# Substitutions in a minibinder against glutamyl-tRNA(Gln) amidotransferase subunit E

The target was bacterial glutamyl-tRNA(Gln) amidotransferase subunit E, possibly a single domain of it.

Target sequence: MSIIKDTIKAAMKEAMRAKEKERLSTIRMIQAEFKRIEVDERIEIDDERVLVVLDKMSKQRRDSMSQFQDAGRDELAAKEQADLDVIQSFLPAQLTADEIDQIVAQAITDSGAASMQDMGKVMAIVKPQIQGRADAGAVSGIVKAKLNA

Starting binder, 77 residues: MDIAVEEKRRGYRRQLRLIAGTSQRGTPEFRKLKRQIRILERYARRGASEAEAQKVFERIEDLLDKLFYAYVVAEDQ

Backbone model:
């Protein structure tokens, strides 16, 4: 049972009625990935698994966008950003910078971290709290900055 | 070989396989999709650019949108 999957199905129907071709194409790619997993693993995808899939797809788009920006291909980067916007519209509300700082600070306290050697301990506490709500690469940069301070 | 054409070809083949496992397999739209994918495969073998294949991409995208939409509607019933 997945509430997010049902939301995405409703969005596909709306995009079709509204003739929003780019949005429909992105939603179709999401639906195809869900279907692939359900067939290959013989399961019904739930919200937890949906979040994992959407996070992975988001990371892929951010990586591609960065590569296109570095290569000066802004039109291709803009296409990746558009895909990312659609995918992120189905994710829960993103964490603010203040919320991320609080999560990181608490994780450092809870782990007893004092240096970069402790980075893995901190991230093990942080990652479950940011799943689907923040870019893990950006958050790891914040942890690194705090441990070096 | 054009990497963008090849990437799209592989993606469309995957989506065709997924749709083939649904009630949409017997529809005129499904038959049209198979035909357009065969055309794209010929373009890919000849080394066609993304621009040369663009109209075939558009036809495939339209057919996939219709087939996946019909699949989603049928699943709700």
């Amino acid at each position: 049972m997945s509430i997010i999957k049902d939301t995405i199905k409703a969005a596909m129907k709306e995009a079709m009625r509204a003739k929003e071709k780019e949005r429909l194409s992105t939603i179709r790619m999401i639906q195809a990935e869900f279907k692939r997993i359900e067939v290959d693993e013989r399961i019904e995808i739930d919200d937890e698994r949906v979040l994992v899939v959407l996070d992975k797809m988001s990371k892929q788009r951010r990586d591609s966008m960065s590569q296109f920006q570095d290569a000066g291909r802004d039109e291709l980067a803009a296409k990746e950003q558009a895909d990312l916007d659609v995918i992120q519209s189905f994710l829960p509300a993103q964490l603010t910078a203040d919320e991320i700082d609080q999560i990181v600070a608490q994780a450092i306290t809870d782990s007893g971290a004092a240096s970069m050697q402790d980075m893995g301990k901190v991230m093990a506490i942080v990652k479950p709290q940011i799943q689907g709500r923040a870019d893990a690469g950006a958050v790891s940069g914040i942890v690194k900055a705090k441990l070096n301070a | 070989m054009d990497i963008a054409v090849e990437e799209k070809r592989r993606g469309y083949r995957r989506q065709l396989r997924l749709i083939a496992g649904t009630s949409q397999r017997g529809t005129p739209e499904f038959r049209k999709l198979k035909r357009q994918i065969r055309i794209l495969e010929r373009y890919a073998r000849r080394g066609a650019s993304e621009a040369e294949a663009q109209k075939v991409f558009e036809r495939i995208e339209d057919l996939l949108d219709k087939l996946f939409y019909a699949y989603v509607v049928a699943e709700d019933q």

The site was helical, mixing the target's basic K9, K13, K21, R28, K35 and R36 with its nonpolar M12, M16, L24 and A32. The binder met it with helices 1 and 3. All structures were predicted, and the binding outcomes were computed from them rather than measured. Each mutant was made from, and compared with, the best design so far, called the incumbent.

## 1. D65V/F68Q

In binder helix 3, D65 formed salt bridges with target K21 and R28 and touched L24, while binder F68 lay against target R28 and A32. The D65V/F68Q variant showed far poorer predicted binding and was dropped. It could not be placed reliably. Trading a ring for a polar amide may have cost packing, though neither substitution was isolated.

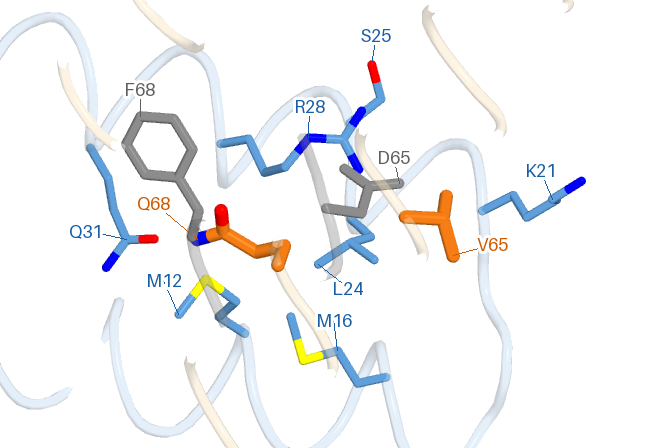
D65V/F68Q near target K21, L24 and R28, with old side chains gray, new ones orange and target residues blue. These views use one predicted model apiece and draw its polar contacts as dashes; the discussion ignores those that don't recur across predictions.

## 2. E61D/L64E/E75K

Along binder helix 3, E61 bonded to target S25 and R28, L64 rested on R28, and E75 paired with target K9. For this binder, E61D/L64E/E75K was predicted to hinder binding severely, and the incumbent stayed. No dependable complex emerged. Shorter reach, lost nonpolar contact and repulsion from K9 were all plausible causes.

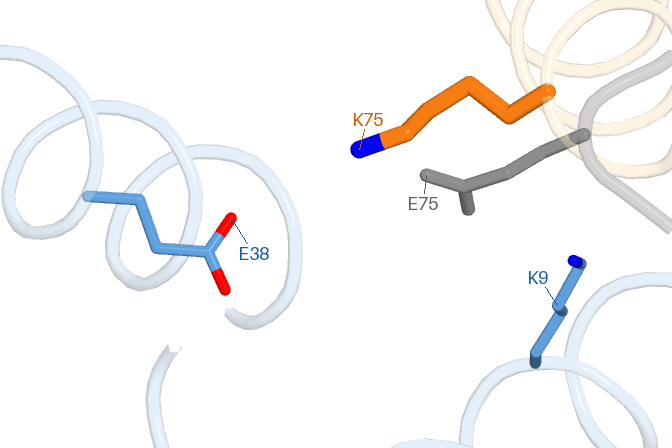
E75K with target K9 and E38.

## 3. L64D/V72T

Binder L64 touched target R28, and binder V72 touched target K9 and M12. Carrying L64D/V72T, the binder was expected to be far weaker than the incumbent and was set aside. Its placement was uncertain. Both substitutions added polarity, which probably suited these packing positions poorly.

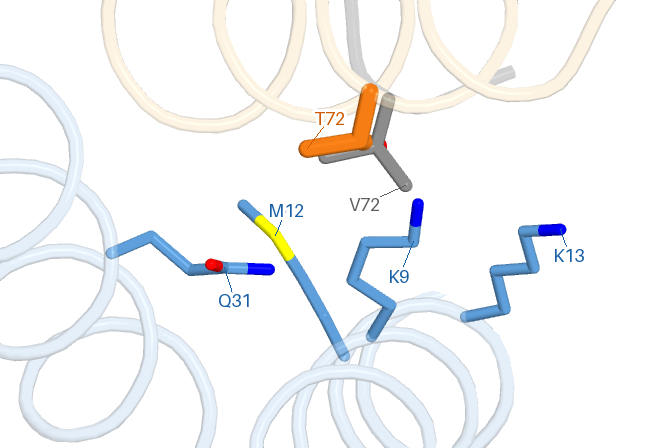
V72T, overlaid on the earlier complex, with target K9, M12 and K13.

## 4. E50Y

Binder E50, in helix 3, had no consistent target contact. With E50Y, predicted binding improved, and the mutant became the incumbent. Y50 lay against target L76 and K79, probably giving their aliphatic portions a better partner than glutamate. Binder A4 also reached target F68, although binder E7 came near the like-charged target E80.

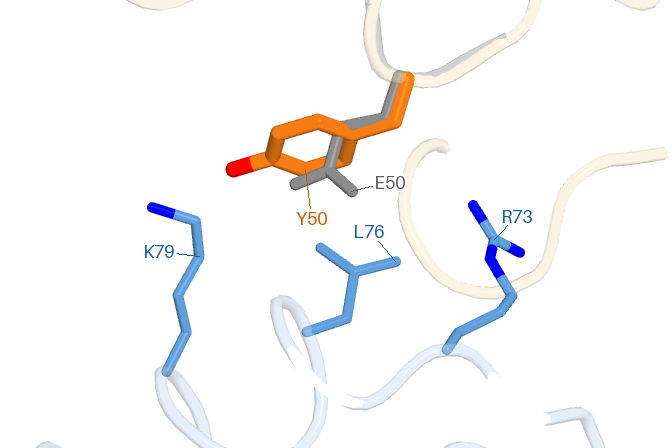
E50Y with target R73, L76 and K79, the old binder overlaid on the new complex.

## 5. K8E/Q15E/L18F

In binder helix 1, K8 had no regular partner, Q15 hydrogen-bonded to target R28, and L18 touched target A32 and K35. The K8E/Q15E/L18F variant showed better modelled binding and was carried forward. E15 packed and formed a salt bridge with R28, F18 kept the leucine's partners, and E8 grazed target K79. Binder V72 lost target M12, and binder D76 lost target K9. Added negative charge plausibly suited the basic site, but the credit could not be divided.

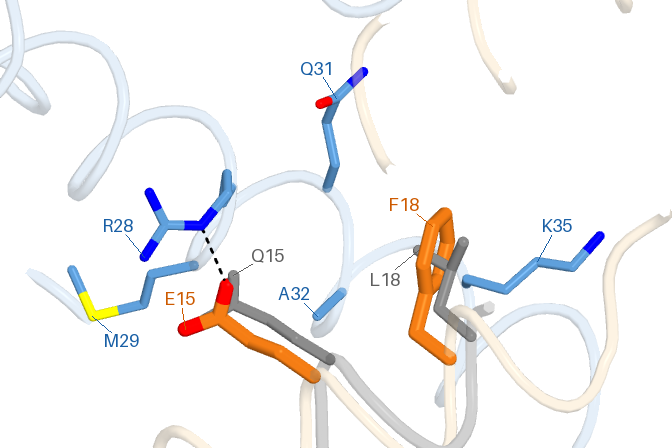
Q15E/L18F with target R28, A32 and K35.

## 6. E15F

Binder E15 lay against target R28 and paired with its charge. For this binder, E15F greatly hindered computed binding, so E15 stayed. No reliable arrangement was found. Since glutamine had also bonded to R28, the position probably needed a polar partner for the arginine, or lacked room for a ring.

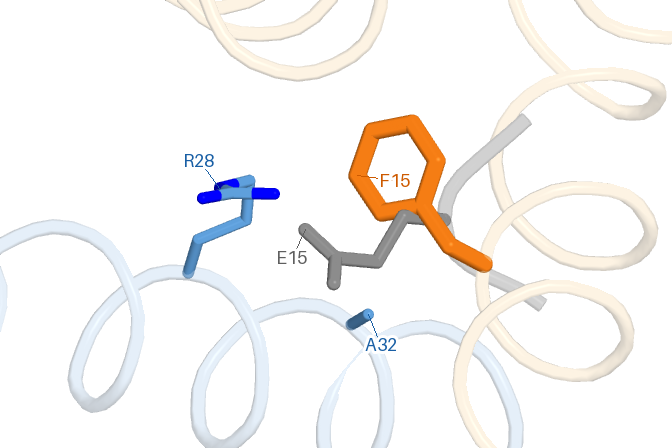
E15F with target R28 and A32.

## 7. F68D

Binder F68 covered target R28 and Q31. Carrying F68D, the binder was predicted to be much weaker than the incumbent and was discarded. It had no trustworthy placement. As with glutamine here, losing the aromatic surface was a likely cause, and a charge complementary to R28 apparently did not compensate.

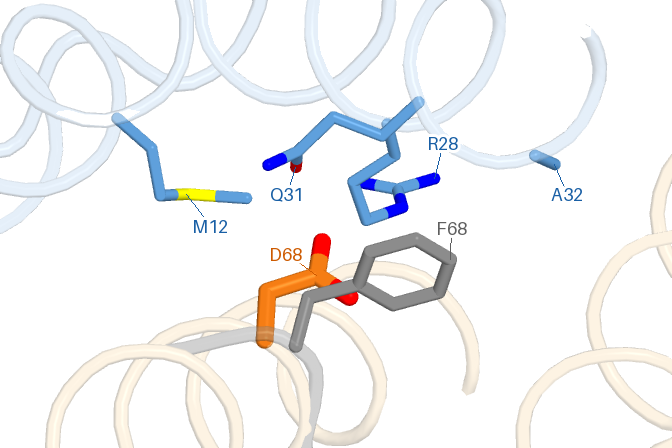
F68D, overlaid on the earlier complex, with target M12, R28 and Q31.

## 8. R14N/F68W

Binder R14, in helix 1, made no lasting contact, while binder F68 touched target R28 and Q31. With R14N/F68W, modelled binding improved, giving a new incumbent. N14 touched target A32 and R36 and hydrogen-bonded to E33, and W68 extended to target M12. Binder I3 gained target Q67 and F68, and binder R17 paired with target D40. Binder D62 lost target K21, and binder D65 lost target M16 and L24. The larger ring, the removal of a positive charge near R36, or both may have helped.

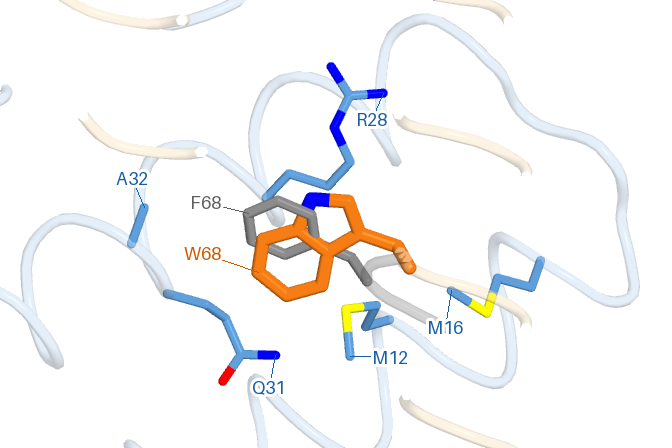
F68W with target M12, R28 and Q31.

## 9. R17A

Binder R17, in helix 1, formed a salt bridge with target D40. The R17A variant showed essentially unchanged predicted binding, and the incumbent stood. A17 had no regular contact, suggesting that the bridge contributed little.

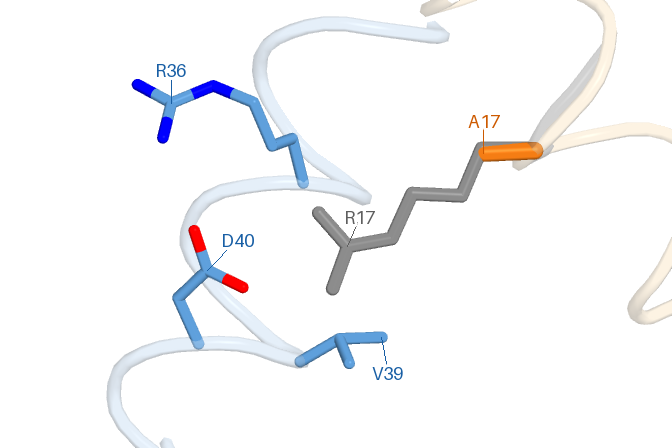
R17A with target R36, V39 and D40.

## 10. Y50H/W68F

Binder Y50 touched target L76, and W68 spanned target M12, R28 and Q31. For this binder, Y50H/W68F was computed to be about neutral and was not kept. H50 retained L76, and the phenylalanine retained M12 and R28. Binder E15, E61 and D62 gained target A32, S25 and K21, respectively. Smaller rings seemed adequate at both positions.

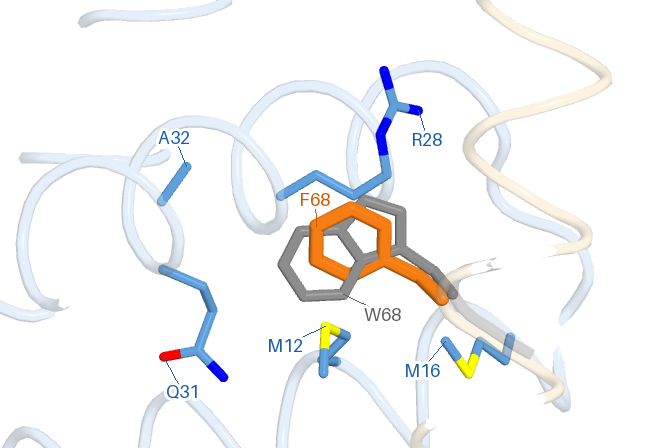
W68F with target M12, R28 and Q31.

## 11. R17E/D65L/V72M

Binder R17 and D65 paired with target D40 and R28, respectively, and V72 touched target K13 and M16. Carrying R17E/D65L/V72M, the binder was predicted to be little different from the incumbent, which remained. E17 had no stable partner, L65 skimmed target K21 and L24, and M72 added target M12. Either both bridges were dispensable or the new packing offset their loss.

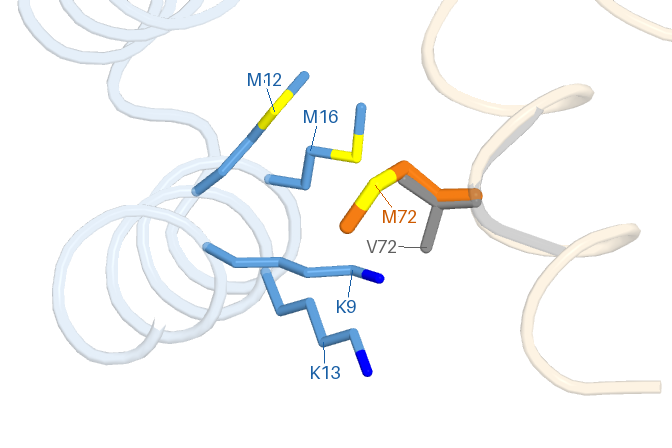
V72M with target M12, K13 and M16.

## 12. E7G/E61P

Binder E7, in helix 1, bonded to target R61 and S64 near E80, and binder E61 paired with target R28. With E7G/E61P, predicted binding weakened sharply, and the mutant was rejected. Neither new residue held a contact, and binder A4 and N14 lost packing. Glycine and proline both destabilize helices, which may have compounded the missing salt bridges.

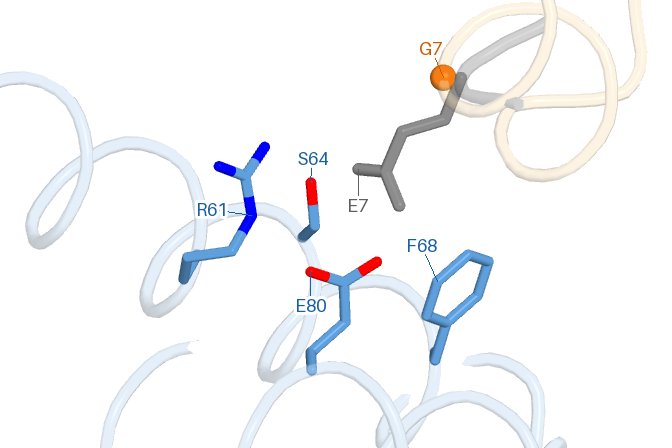
E7G with target R61, S64 and E80.

## 13. A44M/D65T/W68F

Binder A44, in helix 2, had no persistent contact, D65 paired with target R28, and W68 touched target M12, R28 and Q31. The A44M/D65T/W68F variant showed about the same modelled binding and was not adopted. M44 stayed unengaged, T65 brushed target L24 and R28, and the phenylalanine kept M12 and R28. New contacts from binder E61, D62 and Y69 may have balanced the losses.

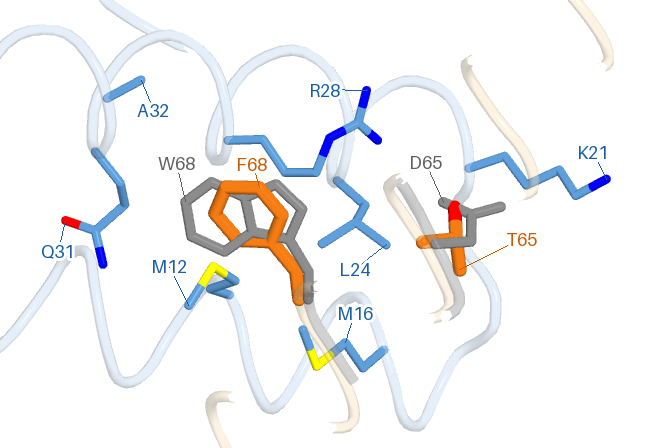
D65T/W68F with target M12, L24 and R28.

## 14. D65F

Binder D65 formed a salt bridge with target R28. For this binder, D65F was roughly neutral for predicted binding, so D65 stayed. F65 settled against target L24 instead. The bridge was perhaps redundant because binder E15 and E61 also paired with R28.

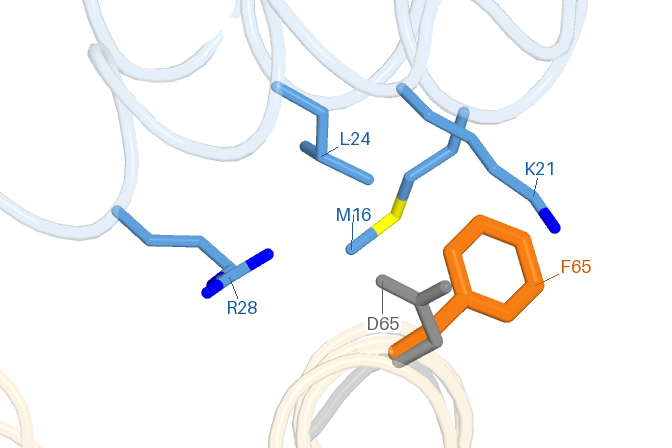
D65F with target L24 and R28.

## 15. R17A/L64I/W68F

Binder R17 paired with target D40, L64 rested on target R28, and W68 touched target M12, R28 and Q31. Carrying R17A/L64I/W68F, the binder was expected to be weaker than the incumbent and was dropped. A17 lost D40 and the phenylalanine lost Q31. I64 still touched R28, but binder E15 no longer packed there. Because R17A and W68F had been tolerated earlier, the β-branched isoleucine was the likeliest cause, though a combined effect remained possible.

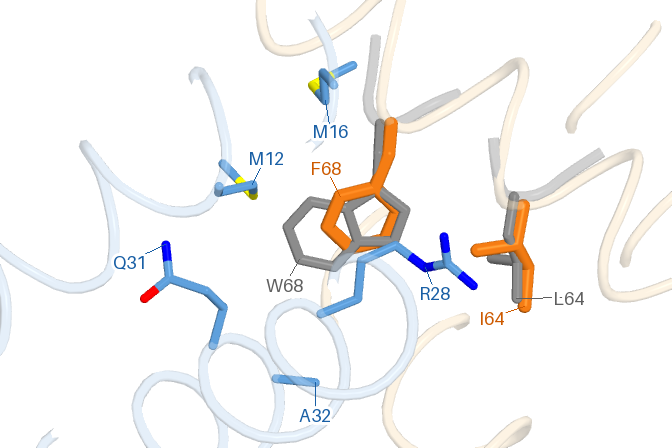
L64I/W68F with target M12, R28 and Q31.

## 16. E7L/E8L/N14R

Binder E7 bonded to target R61 and S64, E8 paired with target K79, and N14 engaged target A32, E33 and R36. With E7L/E8L/N14R, computed binding weakened, and the incumbent was retained. L7 touched target F68, L8 found no partner, and R14 paired with E33 but sat near the positive R36. Lost helix 1 salt bridges and this repulsion may both have mattered.

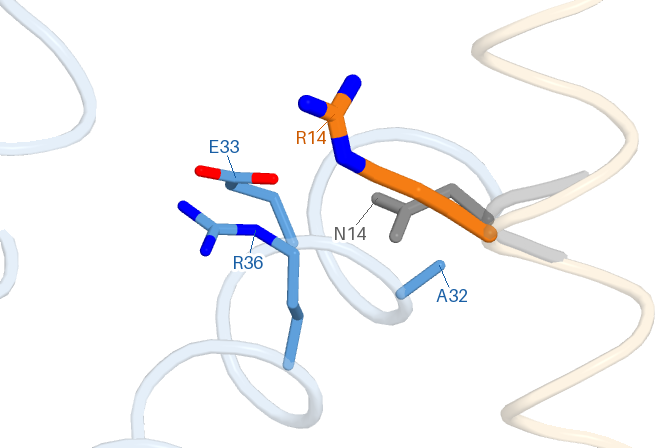
N14R with target A32, E33 and R36.

## 17. R17H/Y50R/E75D

Binder R17 paired with target D40, Y50 rested on target L76, and E75 paired with target K9. The R17H/Y50R/E75D variant showed poorer predicted binding and was not kept. H17 lost D40, R50 only grazed L76, and D75 kept its bridge. Binder I3 and N14 also lost packing. Arginine was plausibly a poor replacement for a ring beside leucine, but its effect was not isolated.

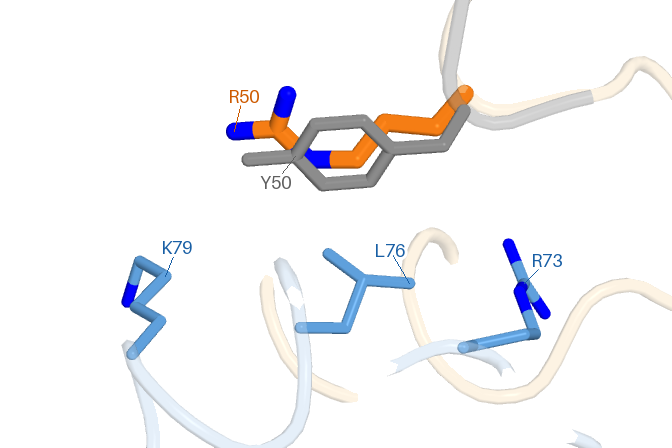
Y50R with target R73, L76 and K79.

## The final design

Mutant 8 was the best overall. It carried K8E/R14N/Q15E/L18F/E50Y/F68W and was predicted to bind far better than the start, with a confidently modelled interface.

Final sequence: MDIAVEEERRGYRNELRFIAGTSQRGTPEFRKLKRQIRILERYARRGASYAEAQKVFERIEDLLDKLWYAYVVAEDQ

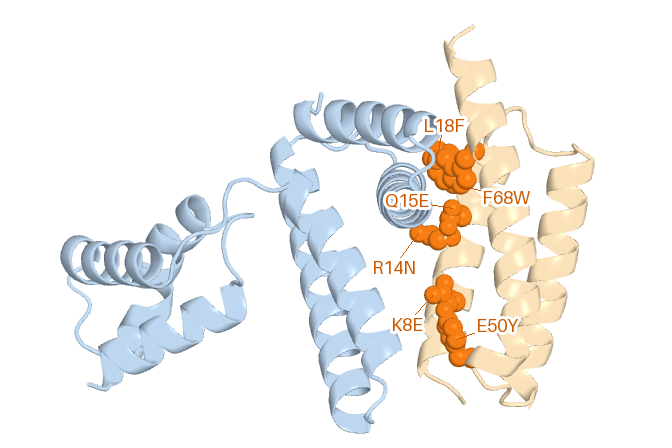
The final complex, with the target pale blue, the binder pale orange and side chains that differ from the start as orange spheres.

## What this target wants

The predictions favored surrounding target R28 with acids at binder positions 15 and 61, leucine at 64, and tryptophan or phenylalanine at 68. They also favored a ring at binder position 50 against target L76. Evidence from combined substitutions supported binder E7 and E8 facing target R61 and K79, N14 beside target E33, and F18 against target A32 and K35. It likewise supported a nonpolar binder residue at 72 near target M16 and an acid at 75 facing target K9.

Binder positions 17 and 65 tolerated change in the final design despite their salt bridges. The predictions disfavored phenylalanine at binder position 15 and aspartate at 68, each tested alone. Less directly, they argued against acids or isoleucine at 64, glutamine at 68, arginine at 14 or 50, lysine at 75, and glycine or proline within the contacting helices.